Nanobody substitutions against an ATP synthase delta/epsilon subunit from Gleimia

The surface covered by this nanobody was a patch of beta strands and adjoining loops on the target, the beta-sandwich domain of the ATP synthase delta/epsilon subunit from Gleimia. All structures and effects on binding described here came from computation, not from laboratory measurement.

Target sequence: MKTANMLQVEVVTRKAQLWSGNATSVVVPAADGDLGILPKREPILAVLRAGTIRLDSESEGRLEFQVTGGFVSVDADFVTVVAEDGHML

Starting nanobody: DVQLVESGGGLVQPGGSLRLSCAASGRTRPILTMGWFRQAPGKEREFVVAIDIFGRIHDAVSLEGRFTISRDNAKNTVYLQINSLRPEDTAVYYCASSFRLHFYSTLSESDFDYWGQGTLVTVSS

Predicted complex (target, then binder):
Amino acid sequence: MKTANMLQVEVVTRKAQLWSGNATSVVVPAADGDLGILPKREPILAVLRAGTIRLDSESEGRLEFQVTGGFVSVDADFVTVVAEDGHML
Amino acid sequence: DVQLVESGGGLVQPGGSLRLSCAASGRTRPILTMGWFRQAPGKEREFVVAIDIFGRIHDAVSLEGRFTISRDNAKNTVYLQINSLRPEDTAVYYCASSFRLHFYSTLSESDFDYWGQGTLVTVSS
């Protein structure tokens, strides 16, 4: 059964909500190295450097976003990226 | 779930000021927008003002700058300074929160997911 192994993801910037949806994985450019996020992860709040967010979406394939920094919050399979600026690639 | 607790209401004379606060607890994911609505006796609840995690302010156009909102993101707390109070400002003031950013200038009840129980502001001589 594959019904419960999804992350609920939001990628937001000051100017726009870049994407909202479900994903099987997210990789973010954390300040001290890329951080991979899978379902069932322990909670984390991490600072992001400028770089690329990558995710494997449930329905839209692999998506990438360029961001200028910010933070990621992970808890209970919710992943929220909050960045000052960015765009979908 | 998110709990929102308002405080700071009370009885005040016309021309006076009050500062309301609303503290959010109960969730660890970021609350991206917090704001205030009010409901006067016999009236529908109306939008007053909101602020997002980036500091963008949404306000009802007719408030004439008398309502100032600020936010402490670390405490998940929002504050509403109400100045030059008038009798028509008498209402129950409700805190509301959302996990989304909003890009319209004026917001509605459907833009918010969680609500406090309200704090009463009475403006009378």

Residues are numbered sequentially along each chain, without an antibody numbering scheme. At the start, the binder's CDR1 lay over target S73, F78, T80 and V12. CDR2 covered target F71, T13, R14 and V82 to E84, while CDR3 reached V12, K15 and A16. Each round altered the best design to that point, called the reference, and was compared with it.

Round 1. R100L and F103L were made together in CDR3. Binder R100 had no consistent contact with the target, while F103 rested against target K15 and A16. If given this pair, the nanobody was predicted to be a looser partner for the target. The variant could not be placed reliably, and the reference was kept. Losing the aromatic ring or putting a greasy side chain at 100 could each have been responsible.

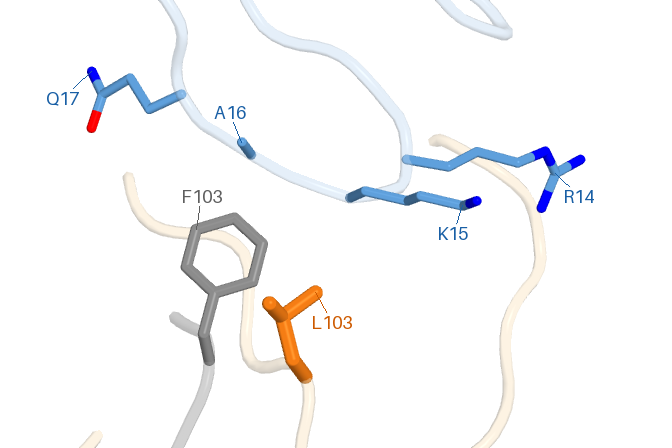
F103L beside target R14, K15, A16 and Q17, with the old side chain gray, the new one orange and target residues blue. These views use one predicted model apiece and draw its polar contacts as dashes; only those that persist from model to model count as bonds in the text.

Round 2. F54Q replaced a CDR2 phenylalanine that nestled among target T13, R14, V82, A83 and E84, with a hydrogen bond from its backbone to R14. The variant looked like a far worse binder than the reference in the prediction. No dependable binding position emerged. Glutamine could in principle make the same backbone bond, so the missing nonpolar ring was the likelier cause.

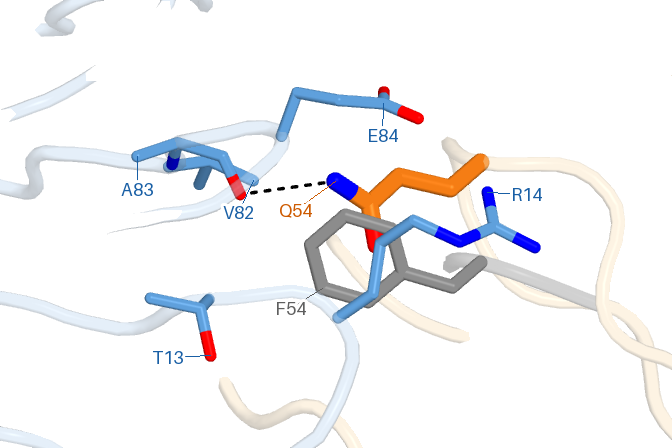
F54Q with target T13, R14, V82, A83 and E84.

Round 3. T28I changed a CDR1 threonine that only grazed target D75. The substitution left predicted affinity about as it was, and was not retained. Isoleucine grazed D75 in the same way, suggesting that a larger nonpolar side chain had little to bury at this edge of the site.

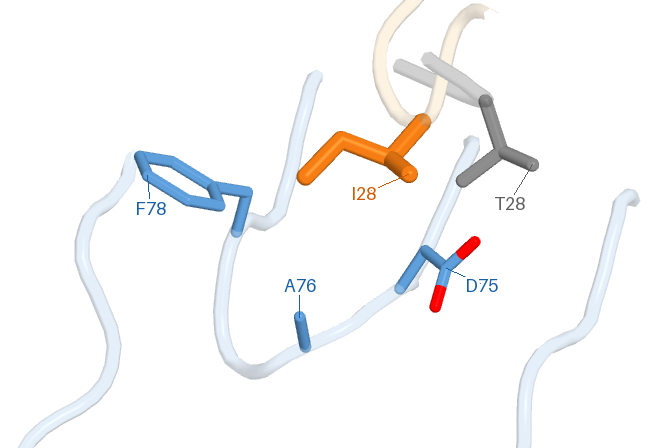
T28I with target D75, A76 and F78.

Round 4. F54R put arginine in place of the ring held between target T13 and R14 on one strand's end and V82 to E84 on another. With it, the nanobody was expected to be a much looser partner. The complex was too uncertain to read contacts from. A flexible, positive side chain probably suited neither the nonpolar V82 and A83 nor the target's own R14, despite the nearby E84.

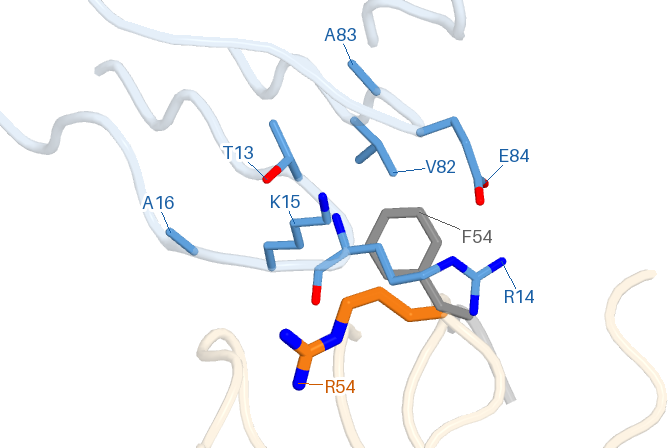
F54R laid onto the reference pose, with target T13 to A16 and V82 to E84.

Round 5. F54W and F103L altered the CDR2 ring beside target R14 and V82 and the CDR3 ring against K15 and A16. This variant was modelled as a far poorer binder than the reference. It had no trustworthy placement. Tryptophan may have been too bulky for the space at 54, but the accompanying F103L prevented a separate verdict on it.

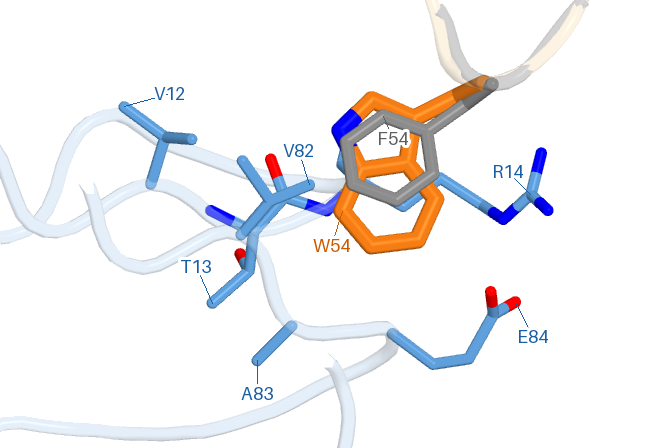
F54W laid onto the reference pose, with target V12 to R14 and V82 to E84.

Round 6. R29E reversed the charge of a CDR1 arginine that lay along target F78. Predicted affinity weakened sharply, and the variant did not settle in a clear orientation. Arginine's long chain and flat, positive tip suit an aromatic ring. Glutamate offered less of that surface and was probably unwelcome near the target's acidic E10 and D75.

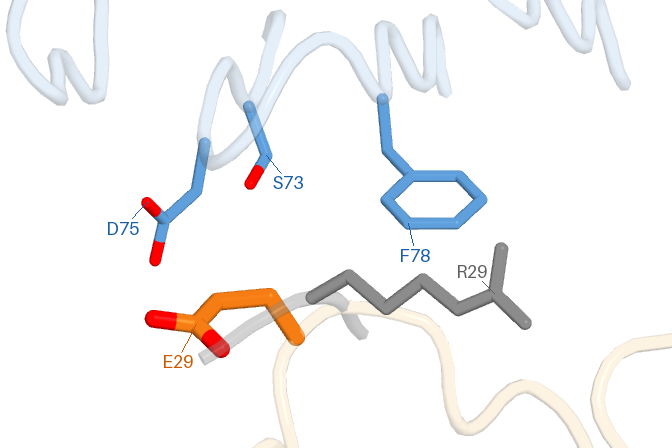
R29E laid onto the reference pose, with target S73, D75 and F78.

Round 7. L101V shortened a CDR3 leucine that touched target V12. With valine there, the target was predicted to find the nanobody a tighter partner, and the variant became the reference. V101 still touched V12, so the contacts did not explain the gain. A smaller, beta-branched residue may have suited the shape of the loop.

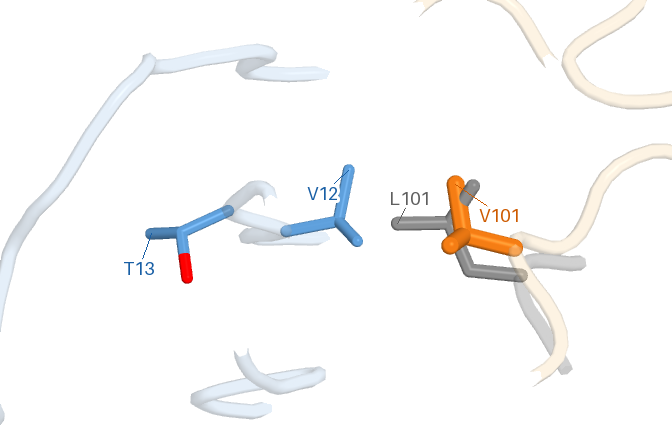
L101V with target V12 and T13.

Round 8. R27K and P30I were combined in CDR1, where R27 brushed target D75 and P30 sat on S73 and T80. The variant looked like a better binder in the model, and both substitutions were carried forward. K27 still only brushed D75. I30 kept the proline's contacts and also reached target F71, while binder L32 came to rest on T80. Fuller nonpolar coverage of the sheet was a plausible reason, although neither substitution was tested alone.

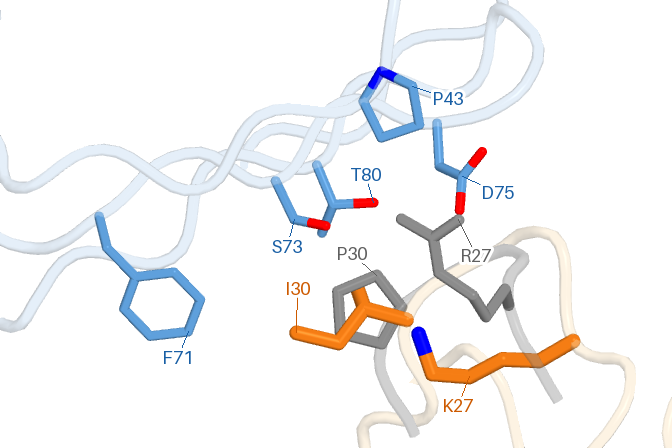
P30I and R27K with target P43, F71, S73, D75 and T80.

Round 9. R29G removed the arginine side chain, which in this reference formed a salt bridge with target E10 as well as lying along F78. Computed affinity fell steeply. No reliable complex was obtained. Glycine brought no repelling charge, so the result suggested that the arginine's own interactions mattered, though added loop flexibility could also have contributed.

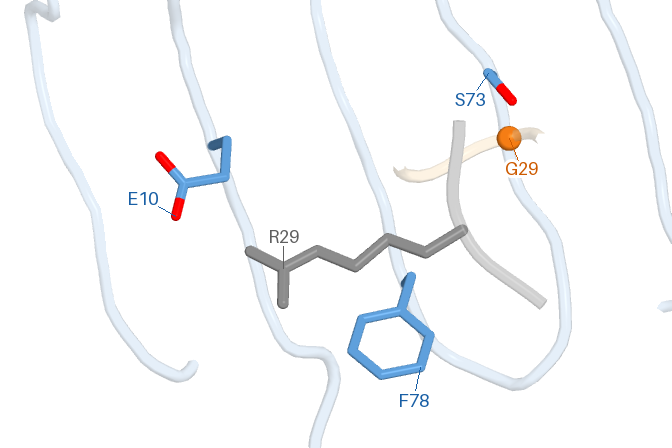
R29G laid onto the reference pose, with target E10, S73 and F78.

Round 10. I30K exchanged the isoleucine covering target F71, S73 and T80 for lysine. The resulting nanobody was predicted to be a far looser partner. Its position on the target was left unresolved. Proline and isoleucine, both nonpolar, had been accommodated here, whereas lysine would probably have had to bury its charge against an uncharged patch.

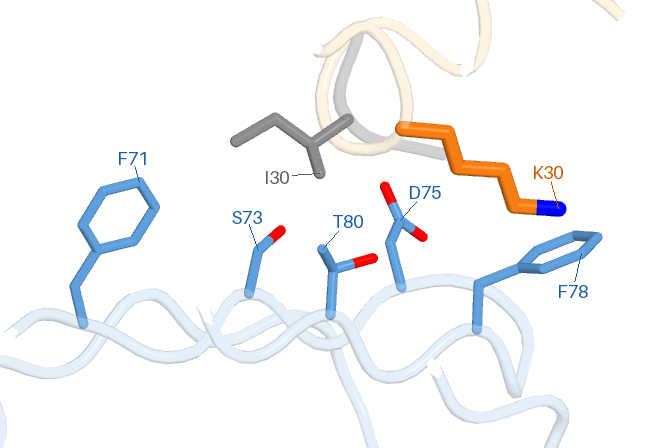
I30K laid onto the reference pose, with target F71, S73, D75, F78 and T80.

Round 11. R100V replaced a CDR3 arginine that now made a glancing contact with target Q17. In the prediction, the variant looked like a worse binder than the reference. V100 had no lasting contact with the target. So small a change at the interface hardly explained the decline, but together with round 1 it hinted that nonpolar residues were a poor fit at this position.

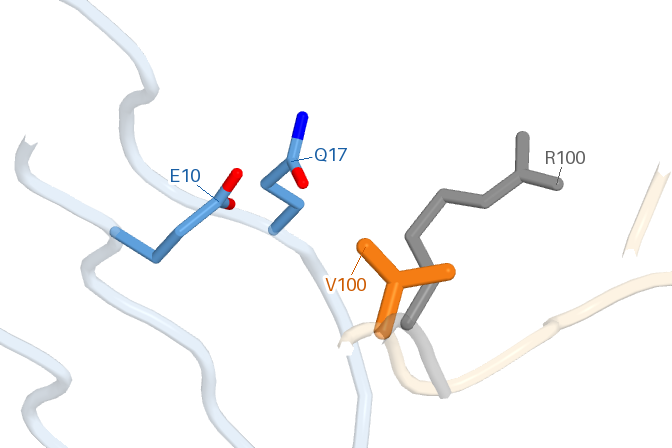
R100V with target E10 and Q17.

Round 12. L32I moved the branch point of a CDR1 leucine that rested on target T80. The substitution greatly weakened predicted affinity. I32 no longer met T80 and only skimmed V12. Since the two residues are alike in size and hydrophobicity, shape was the likely issue: branching next to the backbone may have kept the side chain from reaching the sheet.

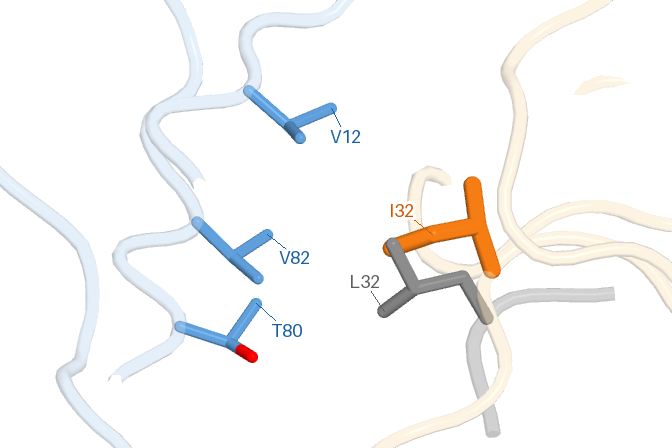
L32I with target V12, T80 and V82.

Round 13. F103Y added a hydroxyl to the CDR3 ring lying against target K15 and A16. The target was expected to find this nanobody a tighter partner, and it became the reference. Y103 kept those contacts, reached R14, and formed hydrogen bonds to the target backbone at T13, A16 and Q17. Elsewhere, binder I53 gained contact with target V82, and V101 lost V12. Tyrosine probably helped by engaging the turn's exposed backbone while preserving the ring's fit.

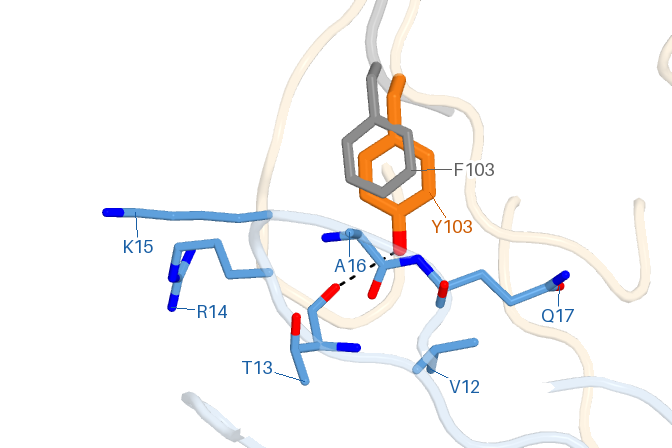
F103Y with target residues V12 to Q17.

Round 14. R29G was tried again, now in the design carrying Y103, where R29 still paired with target E10 and lay along F78. The variant was computed to be a far worse binder than the reference. This time it could be placed, with a hydrogen bond from the G29 backbone to target D75. That bond evidently did not make up for the lost salt bridge and aromatic contact.

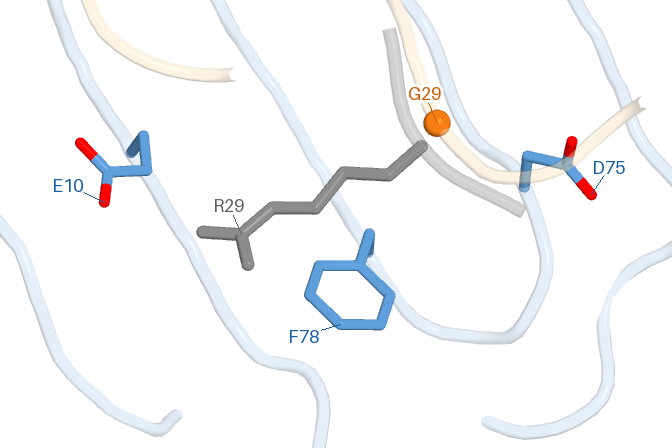
R29G with target E10, D75 and F78.

Round 15. T28G and R100E were made together. In this reference, CDR1 T28 touched target A76, and CDR3 R100 had no persistent partner. The pair improved predicted affinity and was carried forward. The G28 backbone formed a hydrogen bond to target D75, perhaps because glycine let the loop bend closer. E100 sat near target E10, a meeting of like charges that would ordinarily be unfavorable. The contacts made G28 the easier explanation, but the two effects were not separated.

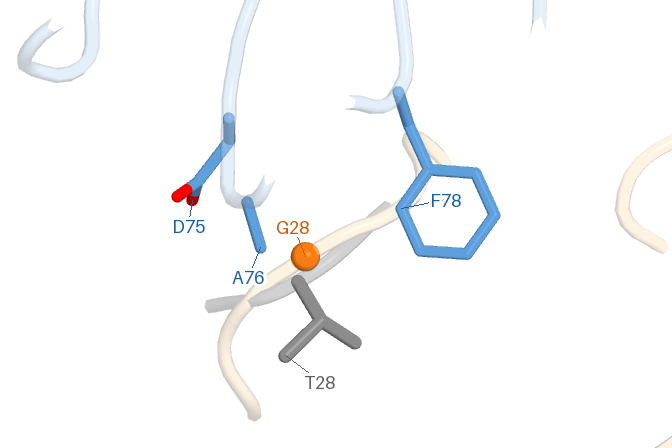
T28G with target D75, A76 and F78.

Round 16. I53Q and F54N put amides at neighboring CDR2 positions. I53 had covered target F71 and V82, and F54 had fitted among V12, T13, R14, V82 and A83, its backbone bonded to R14. With both substitutions, the nanobody was predicted to be a much looser partner. No convincing arrangement of the complex was found. Loss of nonpolar contact was the probable cause, though the share due to I53Q remained unknown.

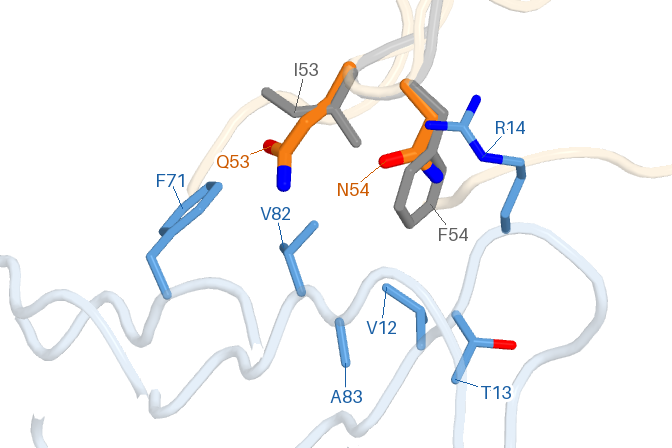
F54N and I53Q laid onto the reference pose, with target V12 to R14, F71, V82 and A83.

Round 17. F54D placed aspartate where the ring met target V12 to R14, V82 and A83. The variant looked like a far worse binder in the model and could not be positioned with any certainty. Target R14 offered an opposite charge, but a short carboxylate probably could neither fill the space nor tolerate its nonpolar lining. The reference was kept.

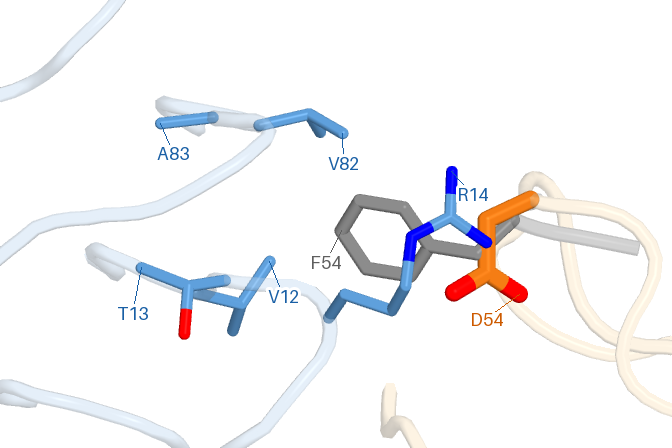
F54D laid onto the reference pose, with target V12, T13, R14, V82 and A83.

The best design overall was the one from round 15, carrying R27K, T28G, P30I, R100E, L101V and F103Y. It was predicted to bind far better than the starting nanobody, and its interface was modelled with confidence. That model also showed binder R56 hydrogen bonding to the backbone of target R14.

Final nanobody: DVQLVESGGGLVQPGGSLRLSCAASGKGRIILTMGWFRQAPGKEREFVVAIDIFGRIHDAVSLEGRFTISRDNAKNTVYLQINSLRPEDTAVYYCASSFEVHYYSTLSESDFDYWGQGTLVTVSS

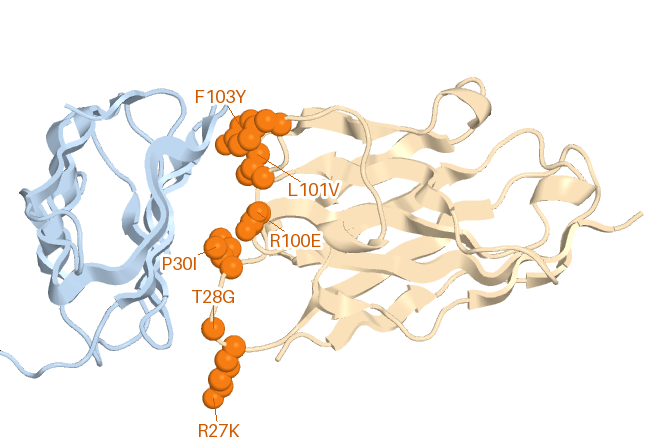
The whole final complex, with the target pale blue, the binder pale orange and side chains that differ from the start as orange spheres.

For this target, the predictions favored nonpolar side chains of the right shape across the sheet, with polar interactions around them. The binder's central residues were phenylalanine at 54 between target R14, V12 and V82, leucine at 32 on T80, and isoleucines at 30 and 53 near F71. At the margins, the predictions favored arginine at 29 to meet target E10 and F78, and tyrosine at 103 to bond with the backbone of the T13 to Q17 turn. Valine was preferred to leucine at 101 for unclear reasons. K27, I30, G28 and E100 were gained only in paired substitutions, so their individual benefits remained uncertain.

The predictions argued against polar or charged residues at binder position 54, lysine at 30, isoleucine at 32, and glycine or glutamate at 29. Nonpolar residues at 100 also fared poorly, as did tryptophan at 54 and leucine at 103, although only valine among these was tried alone.